The target is the FKBP-type PPIase domain of trigger factor from Leptospira borgpetersenii serovar Hardjo-bovis.

Target sequence: GDIIDMEYTVCEKGQEPKNASNTSNDYHLGHENNLKGFDENLYGLGVGDRKEFSHTFPEDYLQNEVAGKTFEYSVTIKALYVNILP

Starting nanobody, numbered sequentially along the chain: QVQLQESGGGLVQPGGSLRLSCIASGRTSGIHYMGWFRQVPGKERTFVSGINWNDGSTYYVNSVKGRFTISRDRAKNTVYLQMNSLKPEDTAVYYCAAIANPYLQLYWGQGTQVTVSS

This is the structural model for those sequences.
């Protein structure tokens, strides 16, 4: 699958958005360990595209403050890397 | 990205003890949480224990409270799981997990087998 660099903001559903930005570089789209249902929101986006969507975390997620809650994301694609065939 | 490598699994008698270790390498400066999950064949991976990397707060599934202790050594990028009073029901593959980007995917190790049997 493709690899992206992205910036993203997150707020809990029903809460006022905060202006803190996060970065994920070298993110592997479709990787089996990615959050289930998450990458479906990112397919088809190009560099500079922004997408807003919600994600609900599983009840047994590692971070207990997040587990079972729904968060709203705003993701901006900063770079896109595709597989290169010989 | 973050790579996780577990060690310390094995075969032990009921009532025995094991200590699992998991070392993180790669881009470890963003680690927020580390912890342990376990999986029995044919079932989903389930949470065992976690530790907040910054403040050291610990969390446990009820079935292991009082028997398992999670701890960390931030200088070595290592999380530990001390497992005491082991029961046959604790038999599983134990996976180390980490959050290195807030609100995104967990990073996973390859797993270490723990078998509690006579």
């Amino acid at each position: 699958g493709d690899i992206i660099d992205m910036e993203y903001t997150v707020c809990e559903k029903g809460q006022e958005p905060k202006n803190a930005s996060n970065t994920s570089n070298d993110y592997h789209l479709g990787h089996e360990n990615n959050l289930k249902g998450f990458d479906e929101n990112l397919y088809g986006l190009g560099v500079g595209d922004r997408k807003e969507f919600s994600h609900t975390f599983p009840e047994d997620y590692l971070q207990n403050e997040v587990a079972g809650k729904t968060f709203e994301y705003s993701v901006t694609i900063k770079a896109l890397y595709v597989n290169i065939l010989p | 990205q973050v790579q996780l490598q577990e060690s310390g699994g094995g075969l032990v008698q009921p009532g025995g003890s094991l200590r699992l270790s998991c070392i993180a390498s790669g881009r470890t400066s963003g680690i927020h949480y580390m912890g342990w999950f376990r999986q029995v064949p044919g079932k989903e991976r389930t949470f065992v224990s976690g530790i907040n990397w910054n403040d050291g707060s610990t969390y446990y599934v009820n079935s292991v409270k009082g028997r398992f202790t999670i701890s960390r050594d931030r200088a070595k990028n290592t999380v530990y799981l001390q497992m005491n009073s082991l029961k046959p029901e604790d038999t599983a593959v134990y996976y180390c997990a980490a959050i290195a980007n807030p609100y995104l995917q967990l990073y996973w190790g390859q797993g270490t087998q723990v078998t509690v049997s006579s």

All structures here are computed models, and the binding outcomes are predictions drawn from them, not measurements.

## Mutant 1

For this binder, lysine in place of both Ala98 and Tyr103 is predicted to hinder binding severely compared with the starting design, our first reference. Both positions lie in CDR3, the third binding loop. Ala98 only grazes target Leu62, but Tyr103 rests against target Val10, Val66, Phe71 and Tyr73, with a backbone hydrogen bond to Tyr73. A charge probably suits that greasy patch poorly, though we have no reliable model of the new contacts.

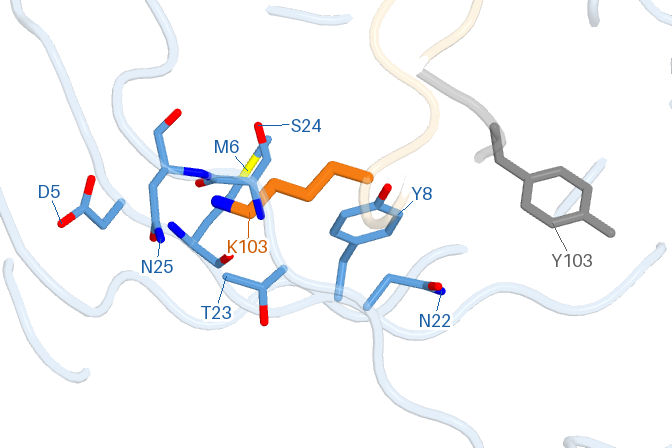
Lysine (orange) in place of Tyr103 (gray), laid onto the reference pose, with target residues including Met6, Tyr8 and Asn22 in blue. Dashes in these pictures mark polar contacts in a single prediction; the text follows the consensus of the predictions, so the two can differ.

## Mutant 2

If the binder takes valine in place of Tyr33, proline in place of Ala98 and isoleucine in place of Leu106, we expect its complex to form far less readily. In the reference, Tyr33 of CDR1 lies against target Leu62 and Gln63 and hydrogen-bonds to Glu65, while binder Leu106 meets target Tyr61 and Leu62. Proline may distort the base of CDR3, but the mutant cannot be placed with confidence, and any of the three could be responsible.

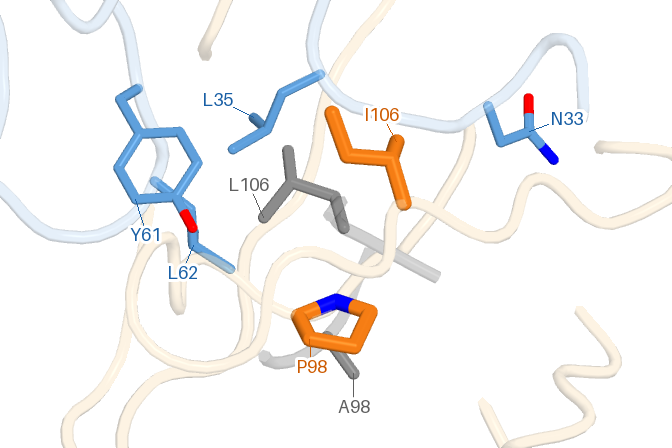
Isoleucine in place of Leu106 and proline in place of Ala98, laid onto the reference pose, with target Asn33, Leu35, Tyr61 and Leu62.

## Mutant 3

With aspartate in place of Tyr33 and lysine in place of Pro102, predicted binding is far weaker than for the reference. We remove the ring that covers target Leu62 and Gln63, along with a rigid CDR3 proline whose backbone hydrogen-bonds to target Tyr8. No dependable arrangement emerges, so we cannot say what the two new charges do.

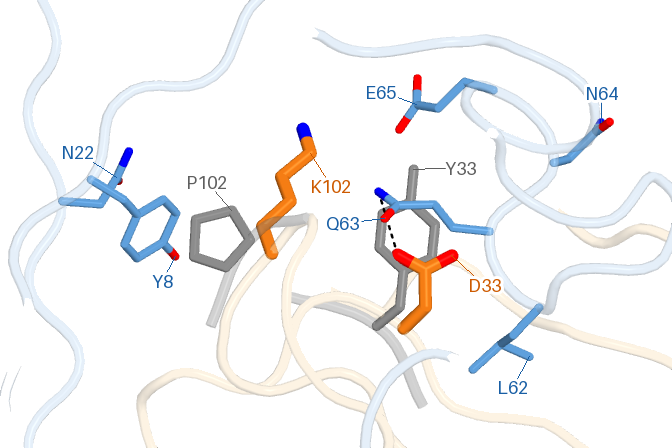
Aspartate in place of Tyr33 and lysine in place of Pro102, with target Tyr8, Asn22 and Leu62 through Glu65.

## Mutant 4

Following substitutions that put glycine in place of Tyr33 and phenylalanine in place of Leu106, the complex shows greatly impaired predicted binding. Both original side chains lean on target Leu62. Glycine removes one altogether, and phenylalanine might crowd the other site, although the model is too uncertain to show this.

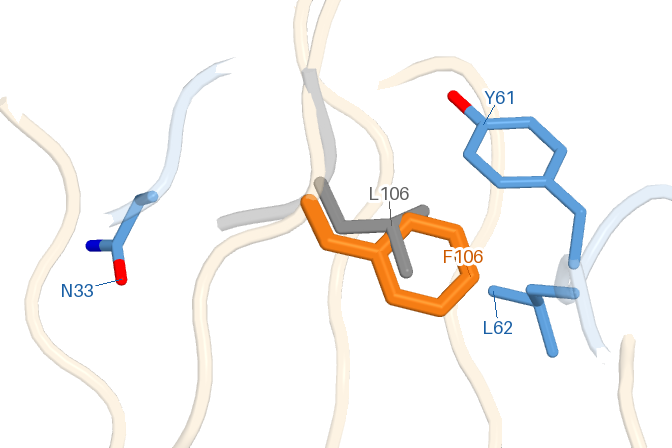
Phenylalanine in place of Leu106, with target Asn33, Tyr61 and Leu62.

## Mutant 5

Carrying leucine in place of Ile99 and lysine in place of Pro102, the binder is expected to attach far less firmly. Ile99, in CDR3, nestles against target Tyr61, Leu62 and Gln63. Leucine keeps its hydrophobic character with different branching, while losing proline may loosen the loop beside target Tyr8. We have no trustworthy new contacts to tell these effects apart.

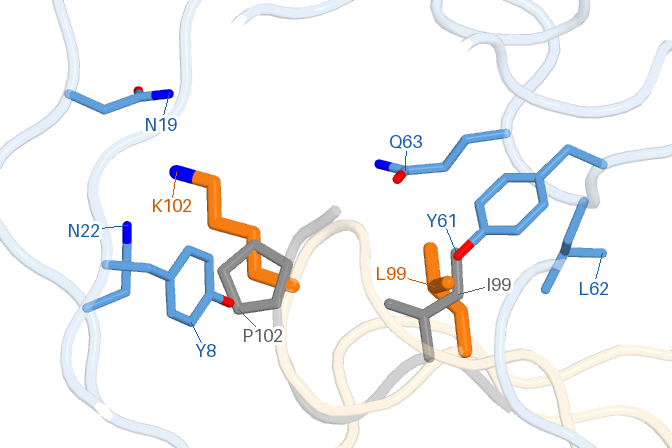
Leucine in place of Ile99 and lysine in place of Pro102, with target Tyr8, Asn22 and Tyr61 through Gln63.

## Mutant 6

For this binder, serine in place of Tyr33 together with phenylalanine in place of Tyr103 greatly hinders predicted binding. Phenylalanine keeps the ring that faces target Val10, Val66, Phe71 and Tyr73, whereas serine gives up most of the bulk beside target Leu62 and Gln63. Serine is the larger chemical change, but the mutant's placement is uncertain and neither substitution is tested alone.

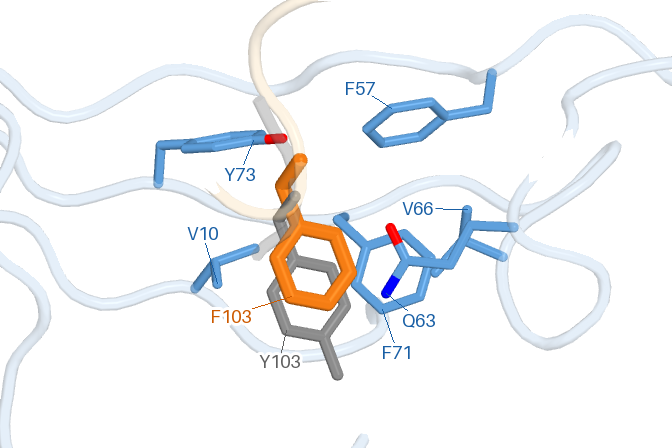
Phenylalanine in place of Tyr103, with target Val10, Phe57, Val66, Phe71 and Tyr73.

## Mutant 7

If the binder takes serine in place of Gly30, aspartate in place of Tyr33 and glutamine in place of Leu106, its complex is predicted to form more readily. Gln106 still lies against target Tyr61 and Leu62, and it adds hydrogen bonds to the backbone of target Asp60 and Leu62, which leucine's side chain cannot make. Binder Asp33 keeps only the contact with target Leu62, and position 30 has no lasting contact before or after.

Elsewhere, binder Arg27 and Arg45 gain salt bridges to target Asp26 and Asp60, respectively. Binder Tyr107 takes over from Trp108 against target Asn33, and binder Tyr59 leaves target Asn64. The new polar contacts plausibly explain the gain, and all three substitutions go forward in the new reference.

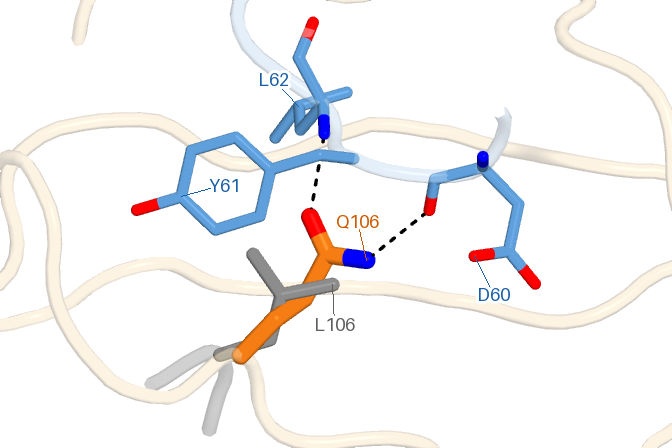
Glutamine in place of Leu106, with target Asp60, Tyr61 and Leu62.

## Mutant 8

With leucine in place of Tyr59 and tyrosine in place of Gln106, computed binding is far weaker than for the reference. Tyr59, in CDR2, now only brushes target Leu62, so suspicion falls on position 106. A bulky ring is unlikely to reproduce glutamine's bonds to the target backbone, though we have no credible structure to check.

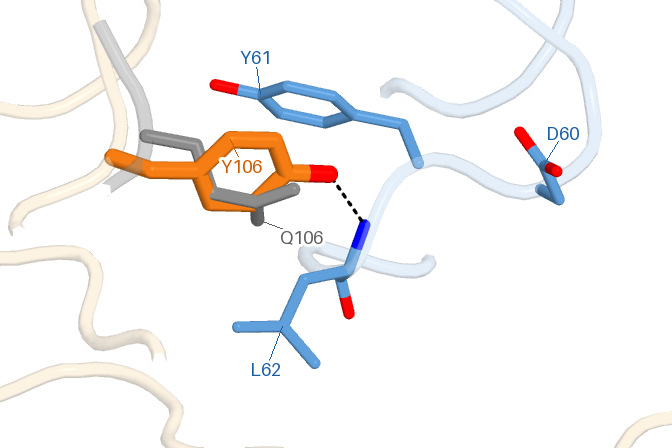
Tyrosine in place of Gln106, with target Asp60, Tyr61 and Leu62.

## Mutant 9

After we put histidine in place of Pro102 and isoleucine in place of Leu104, the modeled complex shows impaired binding. His102 keeps the backbone bond to target Tyr8 and adds packing and a hydrogen bond with target Gln63. Ile104 still meets target Tyr8, Tyr27 and Phe38, but loses Met6 and the backbone bond to Tyr61. Binder Asp33 also leaves target Leu62. Isoleucine's earlier branch may fit this hydrophobic pocket less well, outweighing the contacts gained.

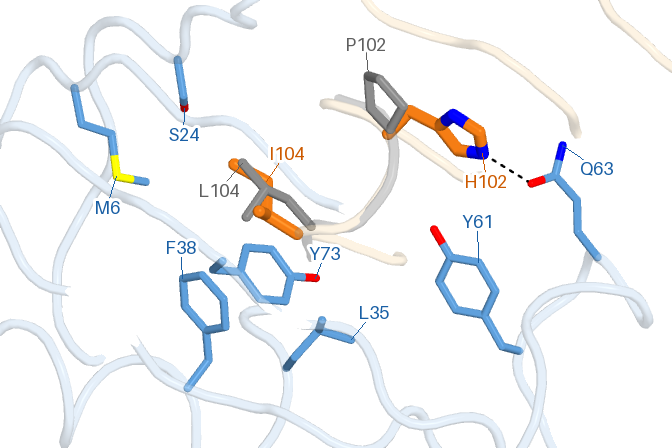
Isoleucine in place of Leu104 and histidine in place of Pro102, with target residues including Met6, Phe38, Tyr61 and Gln63.

## Mutant 10

Carrying asparagine in place of Gly35, aspartate in place of Gly50 and leucine in place of Tyr107, the binder is predicted to attach much less firmly. The glycines, in CDR1 and CDR2, lie just within reach of target Leu62, and binder Tyr107 rests on target Asn33. Larger polar groups may be unwelcome beside that leucine, but the new contacts remain unresolved.

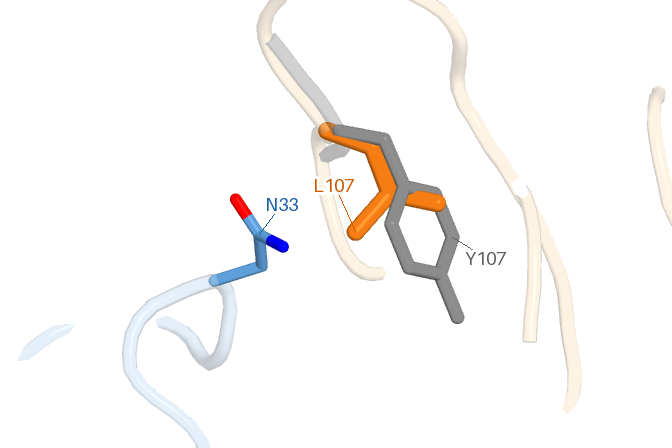
Leucine in place of Tyr107, laid onto the reference pose, with target Asn33.

## Mutant 11

For this binder, tyrosine in place of Asp33, threonine in place of Ile99 and alanine in place of Gln106 are expected to hinder binding severely. No convincing complex emerges, despite the return of the original tyrosine. Threonine offers less hydrophobic surface to target Tyr61 and Leu62, and alanine has no amide for the target backbone, so both may contribute.

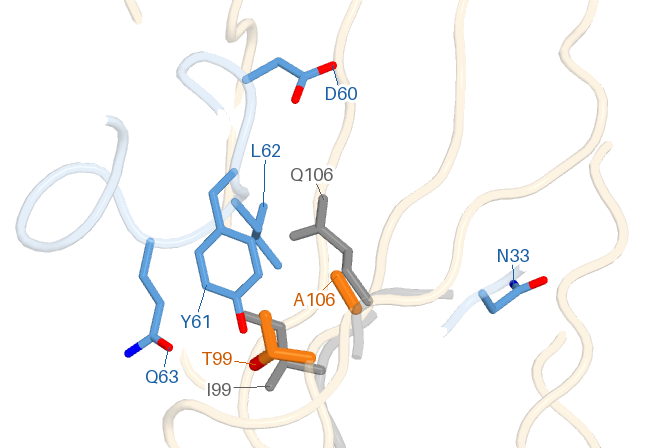
Alanine in place of Gln106 and threonine in place of Ile99, with target Asn33 and Asp60 through Gln63.

## Mutant 12

If the binder takes aspartate in place of Tyr59 and leucine in place of Ile99, we expect its complex to form more readily. Leu99 meets target Tyr61, Leu62 and Gln63 just as isoleucine does, and position 59 trades a faint contact with target Leu62 for one with Asn64. Binder Asp33 exchanges packing against target Leu62 for a hydrogen bond to Gln63, and binder Pro102 reaches target Asn22. The substituted residues' own contacts explain little, so the benefit may be indirect. This becomes the reference.

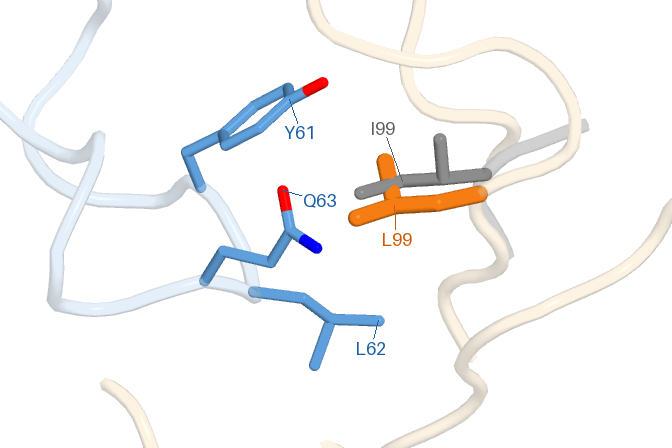
Leucine in place of Ile99, with target Tyr61, Leu62 and Gln63.

## Mutant 13

With tyrosine in place of Asp59 and lysine in place of Pro102, predicted binding is weaker than for the reference. Lys102 preserves the backbone bond to target Tyr8 but loses proline's contact with Asn22. Tyr59 skims target Leu62 instead of Asn64, and binder Leu99 slips off Leu62. Either substitution could account for the decline.

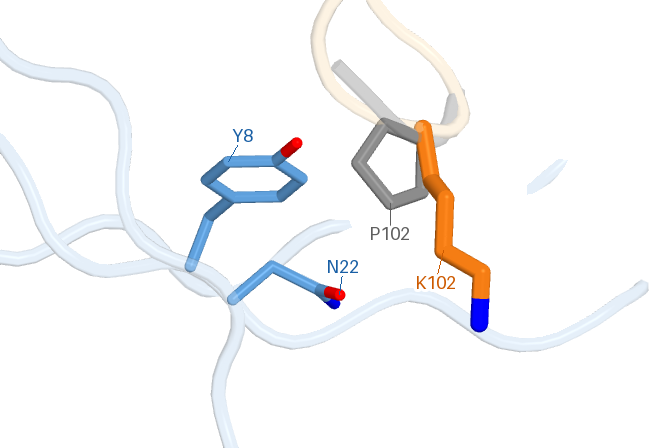
Lysine in place of Pro102, with target Tyr8 and Asn22.

## Mutant 14

Following a change to serine in place of Asp33, serine in place of Ala98 and methionine in place of Leu99, the complex shows impaired predicted binding. Ser33 loses the hydrogen bond to target Gln63, and Ser98 makes no persistent contact. Met99 keeps target Tyr61 and Gln63 but loses Leu62, while binder Pro102 leaves target Asn22. These losses apparently outweigh new backbone bonds between binder Tyr103 and target Tyr61 and Gln63.

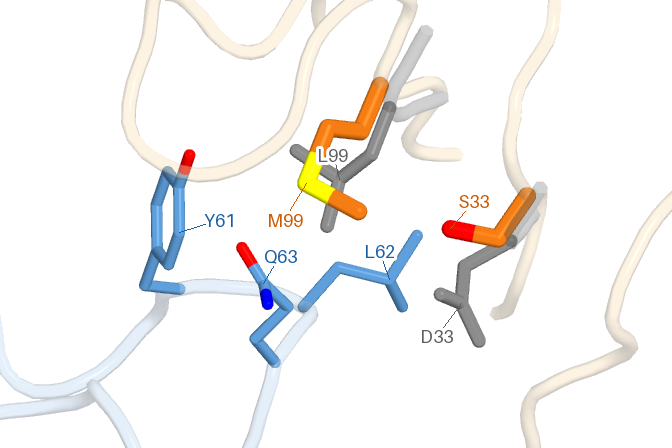
Methionine in place of Leu99 and serine in place of Asp33, with target Tyr61, Leu62 and Gln63.

## Mutant 15

Carrying aspartate in place of His32 and tyrosine in place of Asp59, the binder is predicted to attach less firmly. Position 32, in CDR1, only grazes target Gln63 either way, and Tyr59 brushes target Leu62 and Gln63 instead of Asn64. Binder Gln105 even gains a hydrogen bond to target Asn34, so the contacts do not explain the decline. Notice, though, that mutant 13 also restores Tyr59.

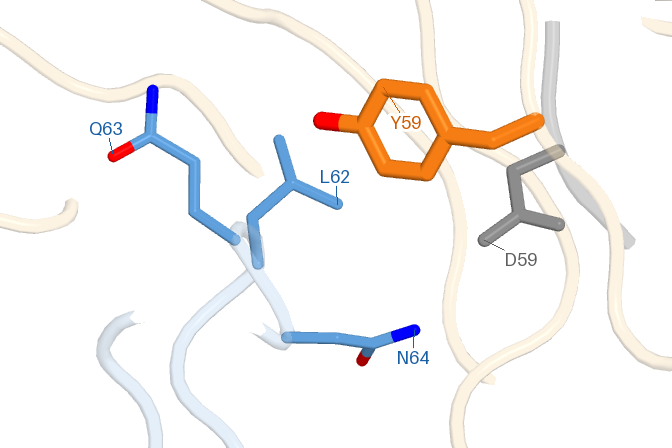
Tyrosine in place of Asp59, with target Leu62, Gln63 and Asn64.

## Mutant 16

For this binder, tyrosine in place of Met34 together with glutamine in place of Leu99 hinders computed binding. Position 34, in CDR1, stays at the fringe of target Leu62. Gln99 hydrogen-bonds to target Tyr61 and Gln63 but gives up packing against Leu62 and Gln63, and binder Pro102 again leaves target Asn22. Here, added hydrogen bonds seem a poor exchange for a close hydrophobic fit.

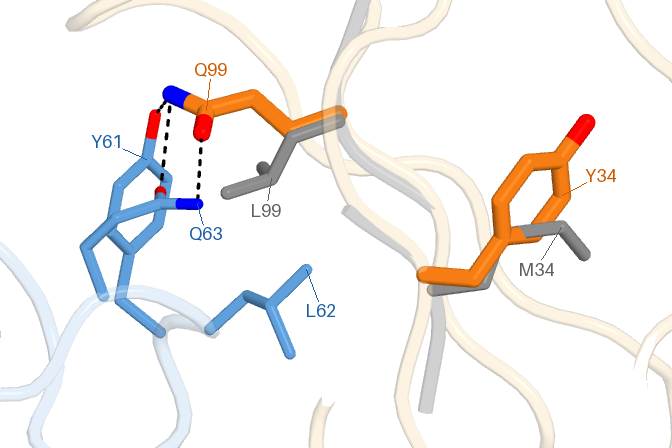
Glutamine in place of Leu99 and tyrosine in place of Met34, with target Tyr61, Leu62 and Gln63.

## Mutant 17

If the binder takes aspartate in place of His32 and lysine in place of Pro102, its complex is predicted to form more readily. Asp32 loses histidine's faint contact with target Gln63, and Lys102 keeps the backbone bond to target Tyr8 while losing Asn22. Packing shifts elsewhere: binder Gln1 moves from target His28 to His31, and binder Asp33 and Phe47 gain target Gln63 and Asn64, respectively. Binder Phe37 loses target Tyr61, and binder Tyr103 loses target Val66.

These exchanges offer no clear explanation. However, each substitution fares worse when paired with Tyr59, which suggests that the tyrosine is the liability in mutants 13 and 15. We keep both Asp32 and Lys102.

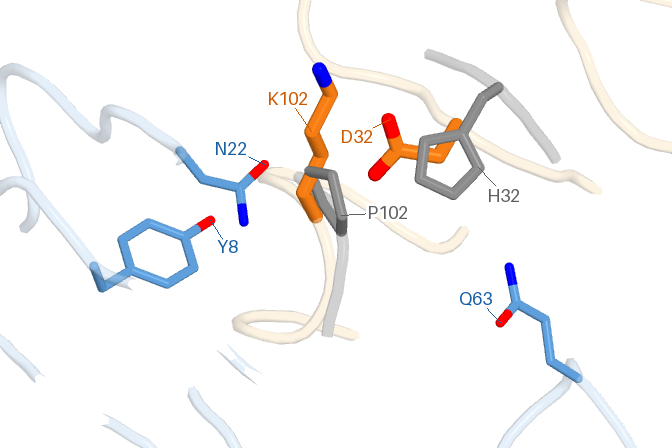
Lysine in place of Pro102 and aspartate in place of His32, with target Tyr8, Asn22 and Gln63.

## What the target asks of a binder

Mutant 17 is the best design overall, with a confidently modeled interface and far better predicted binding than the start. It carries Ser30, Asp32, Asp33, Asp59, Leu99, Lys102 and Gln106.

Its sequence is: QVQLQESGGGLVQPGGSLRLSCIASGRTSSIDDMGWFRQVPGKERTFVSGINWNDGSTDYVNSVKGRFTISRDRAKNTVYLQMNSLKPEDTAVYYCAALANKYLQQYWGQGTQVTVSS

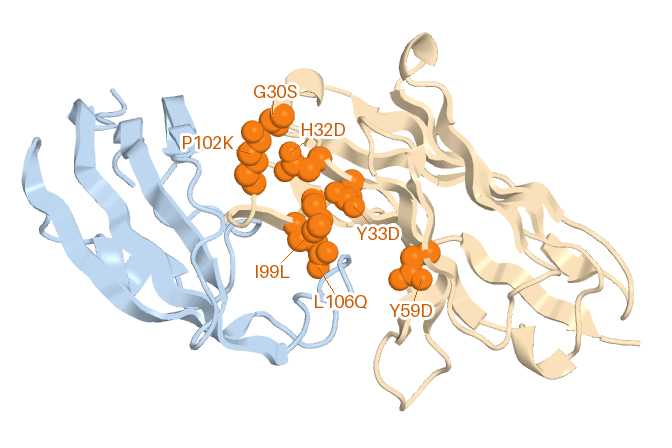
The whole final complex, with the target in pale blue, the binder in pale orange and side chains that differ from the start as orange spheres.

The predictions favor a CDR3 that combines hydrophobic fit with well-placed hydrogen bonds. That means leucine at 99 against target Tyr61, Leu62 and Gln63, tyrosine at 103 against target Val10 and Phe57, and leucine at 104 among target Met6, Tyr8, Tyr27 and Phe38. At 106 they favor glutamine, which reaches the backbone of target Asp60 and Leu62. Position 102 holds target Tyr8 through its backbone and can accept proline or lysine, depending on the other substitutions.

Around this core, they favor short polar side chains, with binder Asp33 and Asp59 hydrogen-bonding to target Gln63 and Asn64. Binder Arg27 and Arg45 pair with target Asp26 and Asp60, while framework Phe37 and Phe47 cover target Leu62.

The predictions discourage restoring tyrosine at 59, polar residues or methionine at 99, lysine at 103, isoleucine at 104, replacing glutamine at 106, and enlarging the small residues at 35, 50 and 98. Every mutant changes several positions, so these preferences remain inferences from combinations. Asp33, Leu99 and Lys102 all appear in poorly performing mutants before they appear in the best one.